A protein surface that mixes charged side chains with greasy patches poses an awkward chemical problem. A binder has to cover the hydrophobic parts while giving any charge it buries a partner to replace the lost water. The site here, on a CSN8/PSMD8/EIF3K domain-containing protein from Daphniidae, was such a surface: mostly helical, with glutamates and lysines scattered among leucines.

The target sequence: MSSKVVLFESTAQELEKQELEGASGLALADLHSQLLSIYLCNFDLCNAKFLWKRISNEEKTTFPLLGQIWEVGQKLWLKEHNSVFNLLRNTSWPPSIEPYMSCLEENLRLKSLQLIGKAYLSITSATFTELVGYVDHPEDAEKLLAKLQEEQGWTCDSASQLIIPKRQTAQNVPLMRNEEQLQSLTQFVSFLEN

The starting binder, a 123-residue nanobody: EVQLLESGGGEVQPGGSLRLSCAASGFTFDLYDMSWYRQAPGKQREWVSIIFFSGRTIYAESVKGRFTISRDNAKNTLYLQMSSLRAEDTAVYYCAREDYLITGLLGSSSIYWGQGTLVTVKP

Here is the predicted structure of the unmutated complex.
């Protein structure tokens, strides 16, 4: 069984500690920007929502980066993956959070691959490229497909130009428990109501 | 057979520089994301940096700004340029091919590791 991996865990814990110890002004906004981004890159939408709700309206107004980061979170909740890829590519993120946004993009791509492998008997090359966020970089989509063919046994039917995913085993794929899946959906609906 | 062979370790003074190399064979190198990890004596192995097949790089906070990961796909070689070395950078450094398509998680343990190369930063 694979364990759950929390990216940038020690950084997030230090930022949470600093938040409790009392920061203000620009230092607090920088702290919140980083912490929110770390939660998003881990798909920890529960903590991301709680953080967003505890950030004051004055801070949100003064530091619009926070709203830009949260827009990514909203699109993740709606499962608008192509919109998230586009937003990430078209936004210049400050160096303080850019690594977290890069990590989010790559994590989202992996999640999209897992969904394709579960949900599609076959998929067109164009749809594959869109779902993995490589519309502007088709050469990277080709490399990703070649890796899937070499490592996972995916095939491409050249006559139809369809990609045939190989059904993945559950042995080394983390499974969310039903409680975590239900909690995520419940938090998502609550988030939209606010 | 997947093989990863690290080299370039050695002793260096604080503030010094080293360049680590990892020769890869047994797979189509340019299709894979590649990482460096390190393990200090008595500690768990920790992630240092990753370079994706697209060329994008990400660094652990402890090494950001001091280390540069790179790759040469024509030579099937991964590099780690280390500068401004500190005593806490003393560790065995490992090259890894990331197989998170198998494991399903970015940052999960790699299946394929090299044997490591020792970097010692003298106090």
């Amino acid at each position: 069984m694979s364990s759950k991996v929390v990216l940038f865990e020690s950084t997030a814990q230090e930022l949470e500690k600093q938040e409790l110890e009392g920061a203000s002004g620009l230092a607090l906004a920088d702290l919140h920007s980083q912490l929110l981004s770390i939660y998003l890159c881990n798909f920890d939408l529960c903590n991301a929502k709680f953080l967003w709700k505890r950030i004051s309206n004055e801070e949100k107004t003064t530091f619009p980066l926070l709203g830009q980061i949260w827009e990514v979170g909203q699109k993740l909740w709606l499962k608008e993956h192509n919109s998230v890829f586009n937003l990430l590519r078209n936004t210049s993120w400050p160096p303080s959070i850019e690594p977290y946004m890069s990590c989010l993009e790559e994590n989202l791509r992996l999640k999209s691959l897992q969904l394709i492998g579960k949900a599609y008997l076959s998929i067109t090359s164009a749809t594959f490229t869109e779902l993995v966020g490589y519309v502007d970089h088709p050469e990277d989509a080709e490399k990703l497909l070649a890796k899937l063919q070499e490592e996972q046994g995916w095939t491409c039917d050249s006559a139809s130009q369809l990609i045939i995913p190989k059904r993945q085993t559950a042995q080394n794929v983390p499974l969310m428990r039903n409680e975590e899946q239900l909690q995520s959906l419940t938090q998502f609906v609550s988030f939209l109501e606010n | 057979e997947v093989q990863l062979l690290e080299s370039g370790g050695g002793e260096v003074q604080p503030g010094g520089s080293l360049r680590l190399s990892c020769a890869a064979s047994g797979f189509t190198f340019d299709l894979y994301d590649m990482s460096w990890y390190r393990q200090a004596p008595g500690k768990q192995r920790e992630w240092v940096s990753i370079i994706f097949f697209s060329g994008r790089t990400i660094y652990a906070e402890s090494v950001k700004g001091r280390f540069t990961i790179s790759r040469d796909n024509a030579k099937n070689t991964l590099y780690l340029q280390m500068s401004s070395l500190r005593a806490e950078d003393t560790a065995v450094y490992y090259c890894a091919r990331e197989d998170y398509l198998i494991t399903g998680l970015l940052g999960s343990s790699s299946i394929y590791w090299g044997q490591g190369t020792l970097v010692t930063v003298k106090p």

Residues are numbered sequentially along each chain, not by an antibody scheme. All structures and outcomes below were predicted by a model, and none was measured.

At the start, the binder's CDR1 loop lay along the target from K143 to E151. CDR2 reached from the target's S102 and E106 across to Y134 and L144, and CDR3 touched the target's L7 and L110. A script chose the mutations, and each mutant was compared with its parent, the best design up to that point.

The first mutant carried D99K, reversing the charge of a CDR3 aspartate that sat near the target's similarly charged E151. Were it adopted, the model predicted, the target would be held more weakly, so the parent stayed. The lysine did rest against E151, but the binder shifted and its T28 lost a hydrogen bond to the target's E150. That disturbance may have outweighed any relief from repulsion.

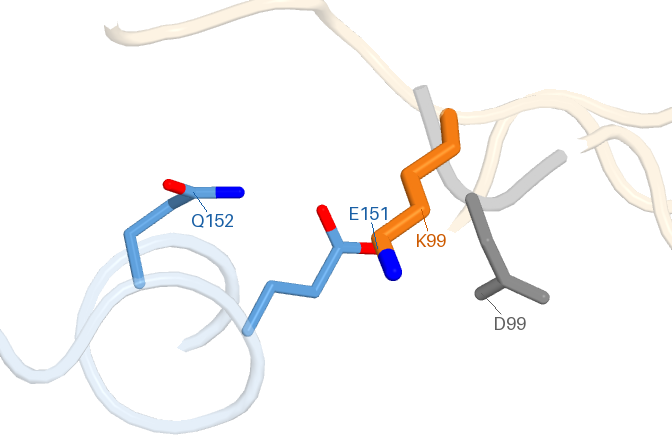
D99K near target E151 and Q152, with the old side chain in gray, the new one in orange and target residues in blue. The close-ups each come from a single predicted structure, whose polar contacts are dashed; the description keeps to bonds found in a majority of the models.

Next came R56T with I102Q. In CDR2, R56 formed salt bridges with the target's E105 and E106 and a hydrogen bond to its S102 backbone, while I102 in CDR3 had no steady partner. According to the prediction, the pair made the binder worse at holding the target. Threonine only grazed S102, and glutamine brushed the target's Q114 and Q152. The lost salt bridges were a plausible cause, though neither mutation was tested alone.

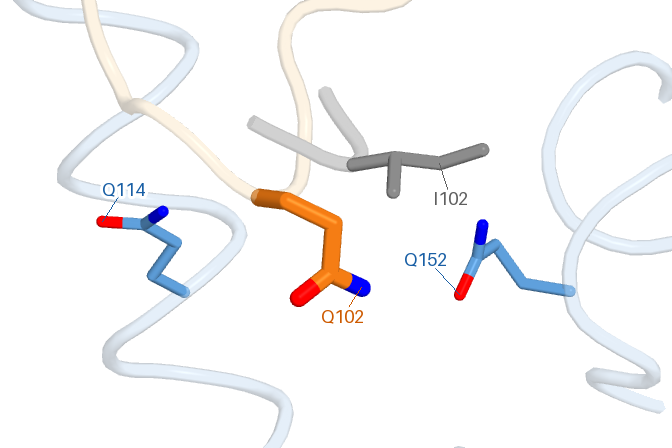
I102Q near target Q114 and Q152, with the old binder laid onto the new pose.

L31K put a charge in place of a CDR1 leucine that nestled against the target's K143, A146 and K147. In predicted binding, this mutant was far inferior to the parent, and the model could not place it reliably. The leucine had probably been using the hydrocarbon stems of the target's lysines, where another positive charge would be unwelcome.

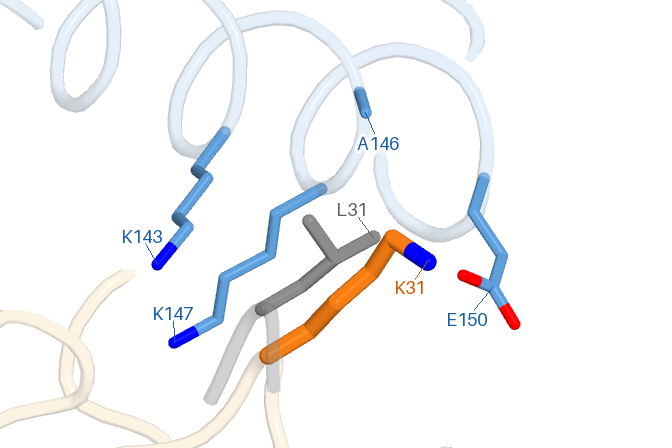
L31K beside target K143, A146, K147 and E150.

R56Q and L101F together replaced the salt-bridging arginine and a CDR3 leucine that lightly touched the target around L110, L148 and E151. Relative to the parent, they seemed to strongly disfavor complex formation in the model. No dependable pose emerged, so lost charge pairing and added bulk both remained possible explanations.

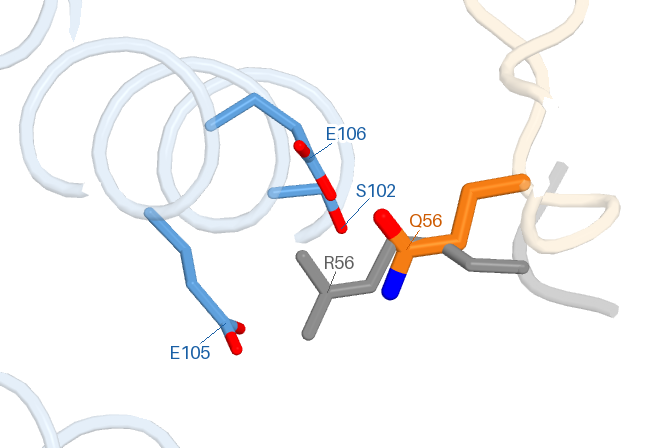
R56Q beside target S102, E105 and E106.

S54F enlarged a CDR2 serine that just reached the target's D140. With this mutation, the target was expected to be held much more weakly. The binder's position became uncertain, perhaps because a phenyl ring could not fit where the small serine had.

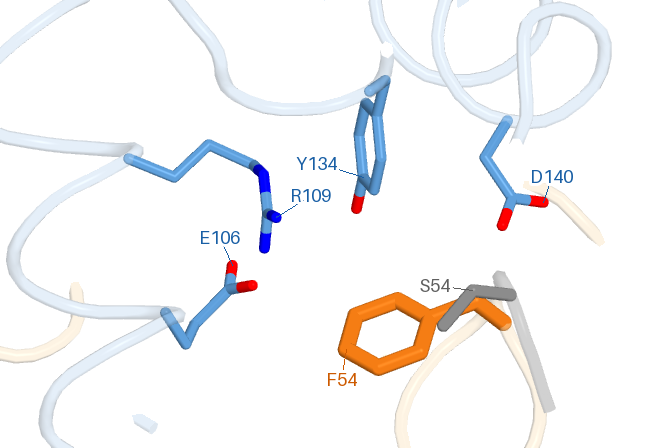
S54F among target E106, R109, Y134 and D140.

Nearby, F52L exchanged a ring that lay against the target's E106 for a branched side chain. The prediction made this binder worse at holding the target. Leucine still met E106, but the pose moved: the binder's Y32 no longer leaned on the target's E150, and its Y100 left the target's L110. The ring may have helped set the angle of the whole nanobody.

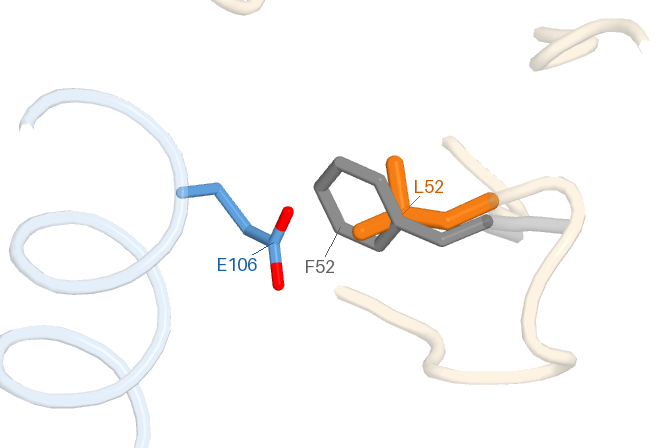
F52L next to target E106.

F53L made the same exchange one position along, where the phenylalanine sat among the target's Y134, D140, K143 and L144. For binding, the computed result was far inferior to the parent, with no trustworthy arrangement of the complex. Leucine is also hydrophobic, which suggested that this patch needed the size or flatness of the ring.

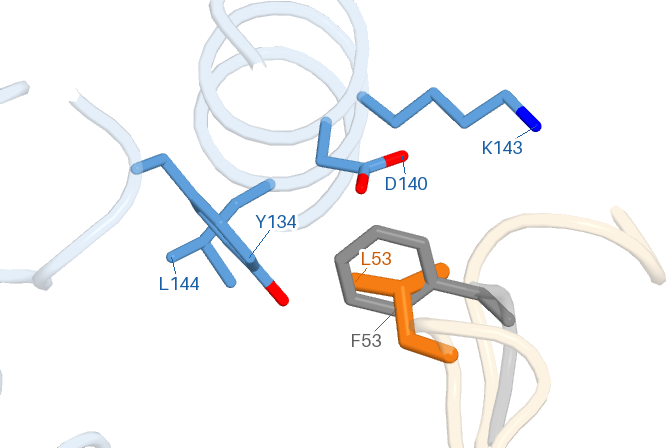
F53L among target Y134, D140, K143 and L144.

D33S in CDR1 arrived with G104F in CDR3. The aspartate had skimmed the target's K147, and the glycine its L110 and Q114. Compared with the parent, the pair appeared to make complex formation much less favorable, and the model found no convincing fit. Removing a charge near a lysine could have hurt, as could crowding a flexible turn, but the effects could not be separated.

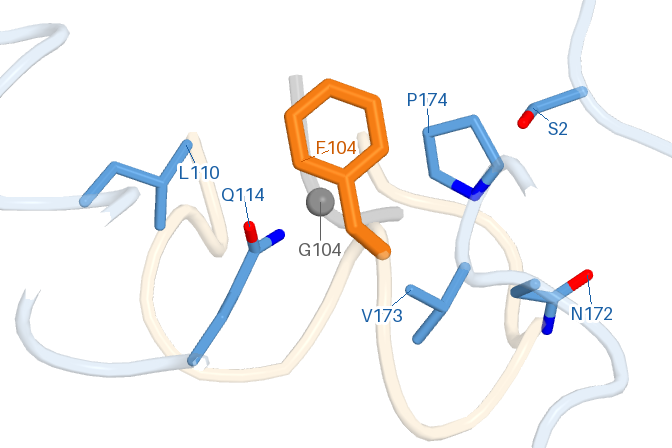
G104F laid onto the parent's pose, near target L110, Q114 and N172.

F53Y added a hydroxyl to the ring beside the target's Y134 and L144, while I102A trimmed a CDR3 side chain with no lasting contact. The binder was predicted to be far worse at holding the target and had no well-defined placement. A hydroxyl might have been hard to accommodate in that patch, although the alanine could also have contributed.

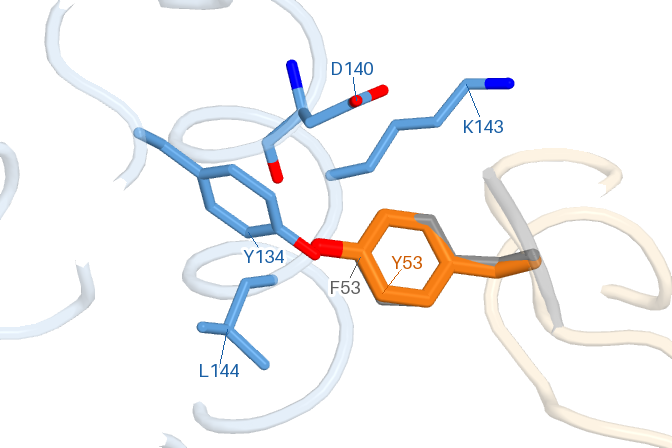
F53Y laid onto the parent's pose, among target Y134, D140, K143 and L144.

Y32R changed a CDR1 tyrosine that lay against the target's K147, E150 and E151 and hydrogen-bonded to E150. In terms of modelled binding, the mutant was superior, and it became the new parent. The pose adjusted, and the arginine formed salt bridges with E150 and E151. Its broad, positively charged tip probably suited the neighboring carboxylates better than a neutral phenol had.

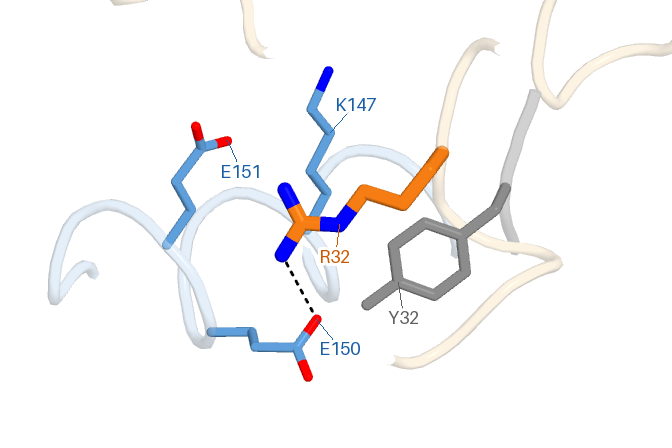
Y32R beside target K147, E150 and E151.

On that background, Y100L replaced a CDR3 tyrosine that now only brushed the target's E151. Relative to the parent, it seemed to favor complex formation in the prediction, and it was carried forward with Y32R. The leucine settled against the target's L110. As the binder shifted, its D33 gained a salt bridge to the target's K147, and its L101 and L106 met the target's Q152 and L7, respectively. A smaller, nonpolar side chain may have let the loop seat more closely.

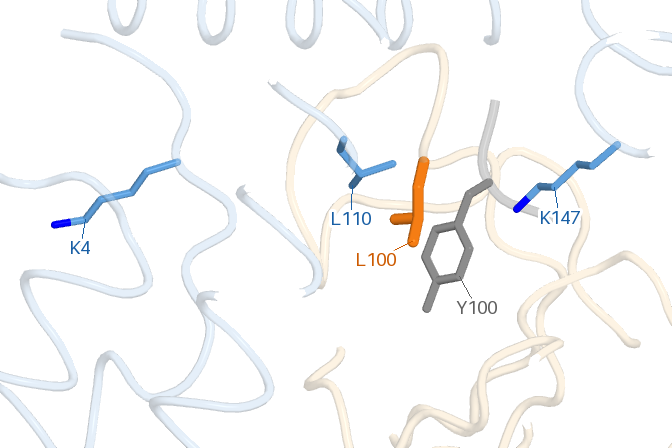
Y100L with target K4, L110 and K147.

F53T and S108F took the ring away from the patch around the target's Y134 and added one in CDR3, where serine had grazed the target's V5. Adopting them was predicted to loosen the hold on the target greatly, and the model settled on no clear pose. Given the F53L result, losing the ring was a likely cause, with the part played by S108F unknown.

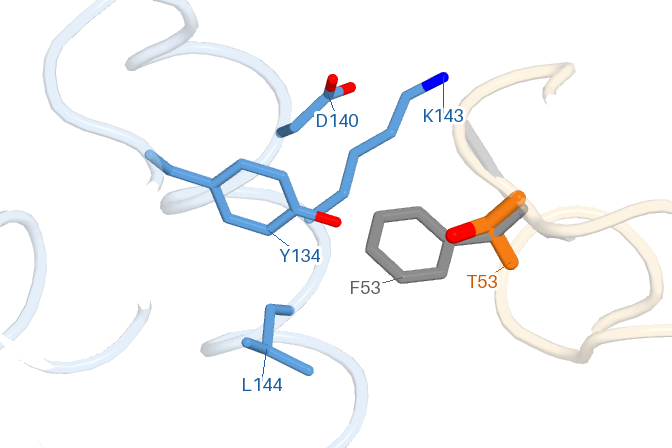
F53T laid onto the parent's pose, among target Y134, D140, K143 and L144.

F53M offered a flexible, sulfur-containing chain to the same target residues, Y134, D140, K143 and L144. According to the model, this made the binder much worse at holding the target and left its position unresolved. Methionine can adapt to many hydrophobic spaces, but it apparently could not stand in for a rigid aromatic face.

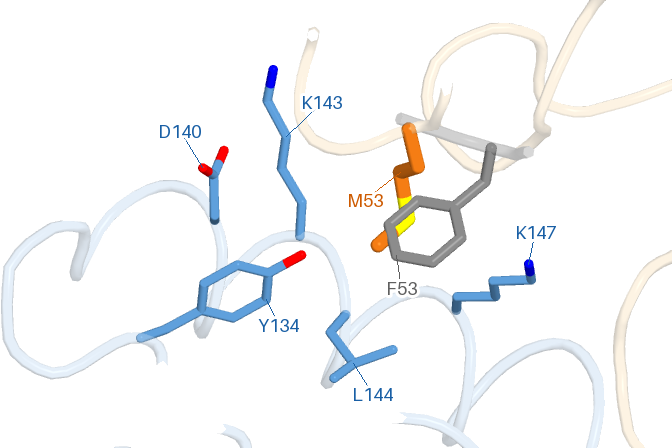
F53M among target Y134, D140, K143, L144 and K147.

S110K altered a CDR3 serine with no regular target contact. Its predicted binding was inferior to the parent's. The lysine found no partner either, but the pose changed. The binder's F53, D99 and I102 gained contacts with the target's K147, while its L100, L101 and L106 let go of the target's L110, Q152 and L7. The effect was presumably indirect, perhaps through loop shape.

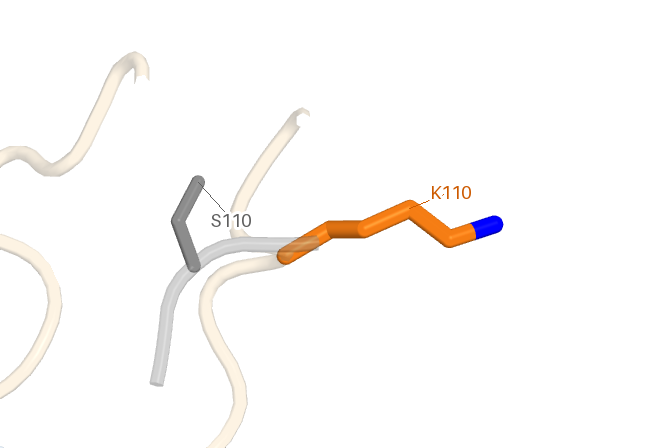
S110K with the old binder laid onto the new pose and no target residue close enough to draw.

F53M then appeared alongside I111D, combining a change at the target's Y134 patch with a new charge at a CDR3 position that had no stable contact. Against the parent, the combination seemed to strongly disfavor the modelled complex, which had no reliable geometry. F53M alone had done likewise, so little could be learned about I111D beyond its failure to compensate.

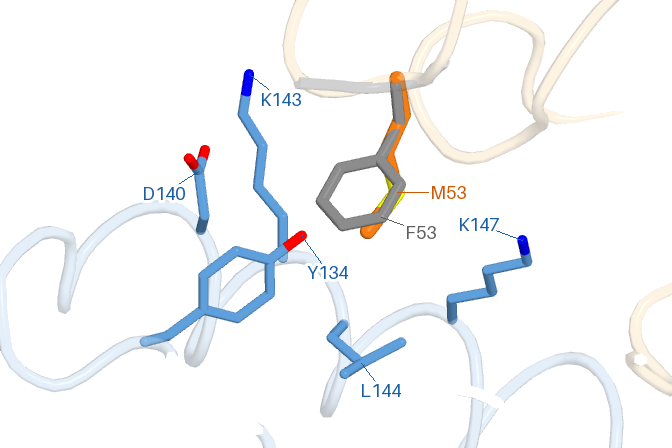
F53M laid onto the parent's pose, near target Y134, D140, K143, L144 and K147.

S54R placed a long, positive side chain where the CDR2 serine lightly touched the target's Y134 and D140. If it were adopted, the computed hold on the target would be far weaker. A salt bridge to D140 looked possible on paper, but no credible pose resulted. Together with S54F, this pointed to a shortage of room.

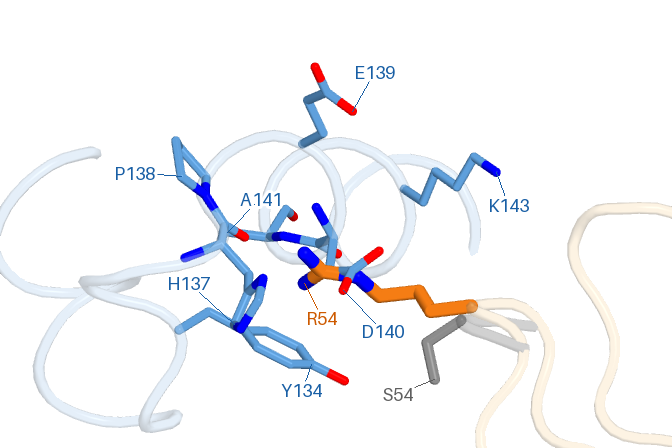
S54R laid onto the parent's pose, near target Y134, E139, D140 and K143.

S109Y introduced a ring at another CDR3 serine without a steady partner. The prediction left this binder worse at holding the target than its parent. The tyrosine skimmed the target's N-terminal M1, S3, K4 and V5. The binder's L100 gained contact with the target's K147, but its L106 came away from the target's L7. Glancing contacts with a chain end may have been poor payment for that hydrophobic pairing.

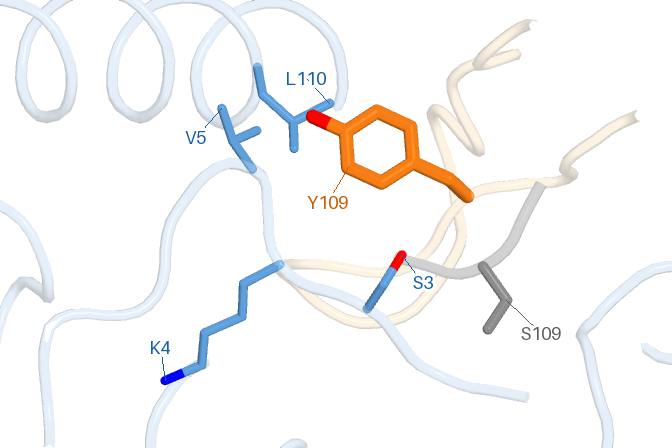
S109Y near target S3, K4, V5 and L110, with the old binder laid onto the new pose.

L101D and Y112F changed two CDR3 residues: a leucine resting on the target's L148, E151 and Q152, and a tyrosine with no consistent contact. For binding the target, the pair was predicted to be superior to the parent, and both were kept. Neither new side chain touched the target steadily. Instead the binder moved, with its L100 leaving the target's L110 for K147, a lysine that also gained contact with the binder's F53 and a backbone hydrogen bond involving its L31. Reseating around K147 may explain the gain, but neither mutation could be credited alone.

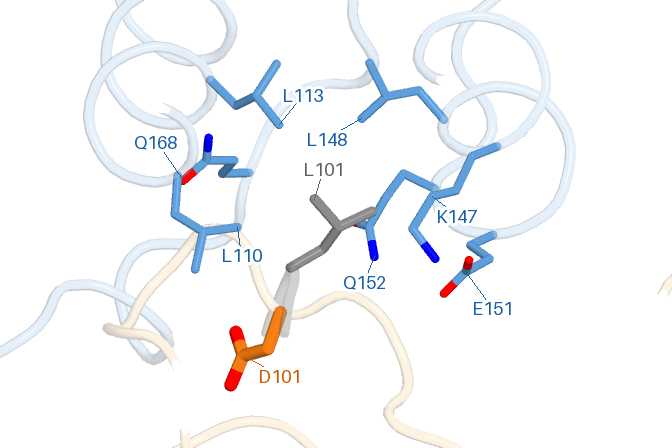
L101D with nearby target residues, including K147, L148, E151 and Q152.

The best design overall carried Y32R, Y100L, L101D and Y112F. Its predicted binding was far better than that of the start, and its interface was modelled with confidence.

Its sequence: EVQLLESGGGEVQPGGSLRLSCAASGFTFDLRDMSWYRQAPGKQREWVSIIFFSGRTIYAESVKGRFTISRDNAKNTLYLQMSSLRAEDTAVYYCAREDLDITGLLGSSSIFWGQGTLVTVKP

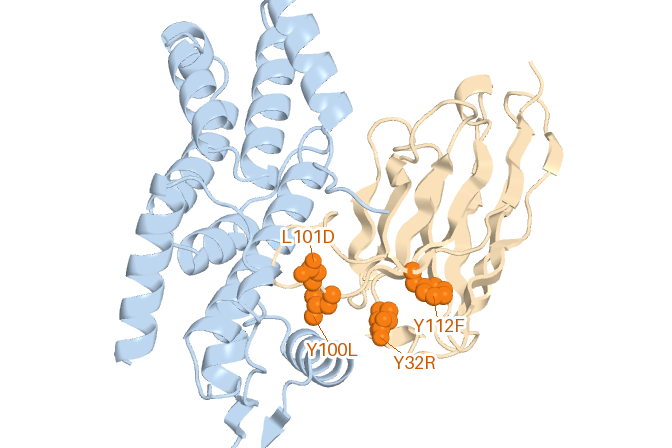
The final complex, with the target in pale blue, the binder in pale orange and side chains that differ from the start as orange spheres.

For this target, the predictions favored a CDR2 with phenylalanine at position 53, set against the target's Y134, D140, K143 and L144. Every mutant that replaced it fared far worse. They also preferred phenylalanine to leucine at binder position 52, and a small serine at 54. The binder's R56 paired with the target's E105 and E106 and looked worth keeping, although it was only changed in double mutants.

In CDR1, the predictions favored a hydrophobic leucine at 31 along the target's K143 and A146, and an arginine at 32 facing the target's acidic E150 and E151, of which E151 kept its salt bridge in the final complex. In CDR3 they preferred leucine to tyrosine at 100, where it ended up against the target's K147, L148, E151 and Q152. The binder's I102, L105 and L106 added nonpolar contacts with the target's L113, F43 and L7, respectively, while binder position 101 did not need to stay hydrophobic, at least alongside Y112F.

The changes to avoid in the binder, by these predictions, were losing the phenyl ring at 53, adding bulk at 54, placing lysine at 31 or 99, and putting large side chains in place of the serines at 109 and 110.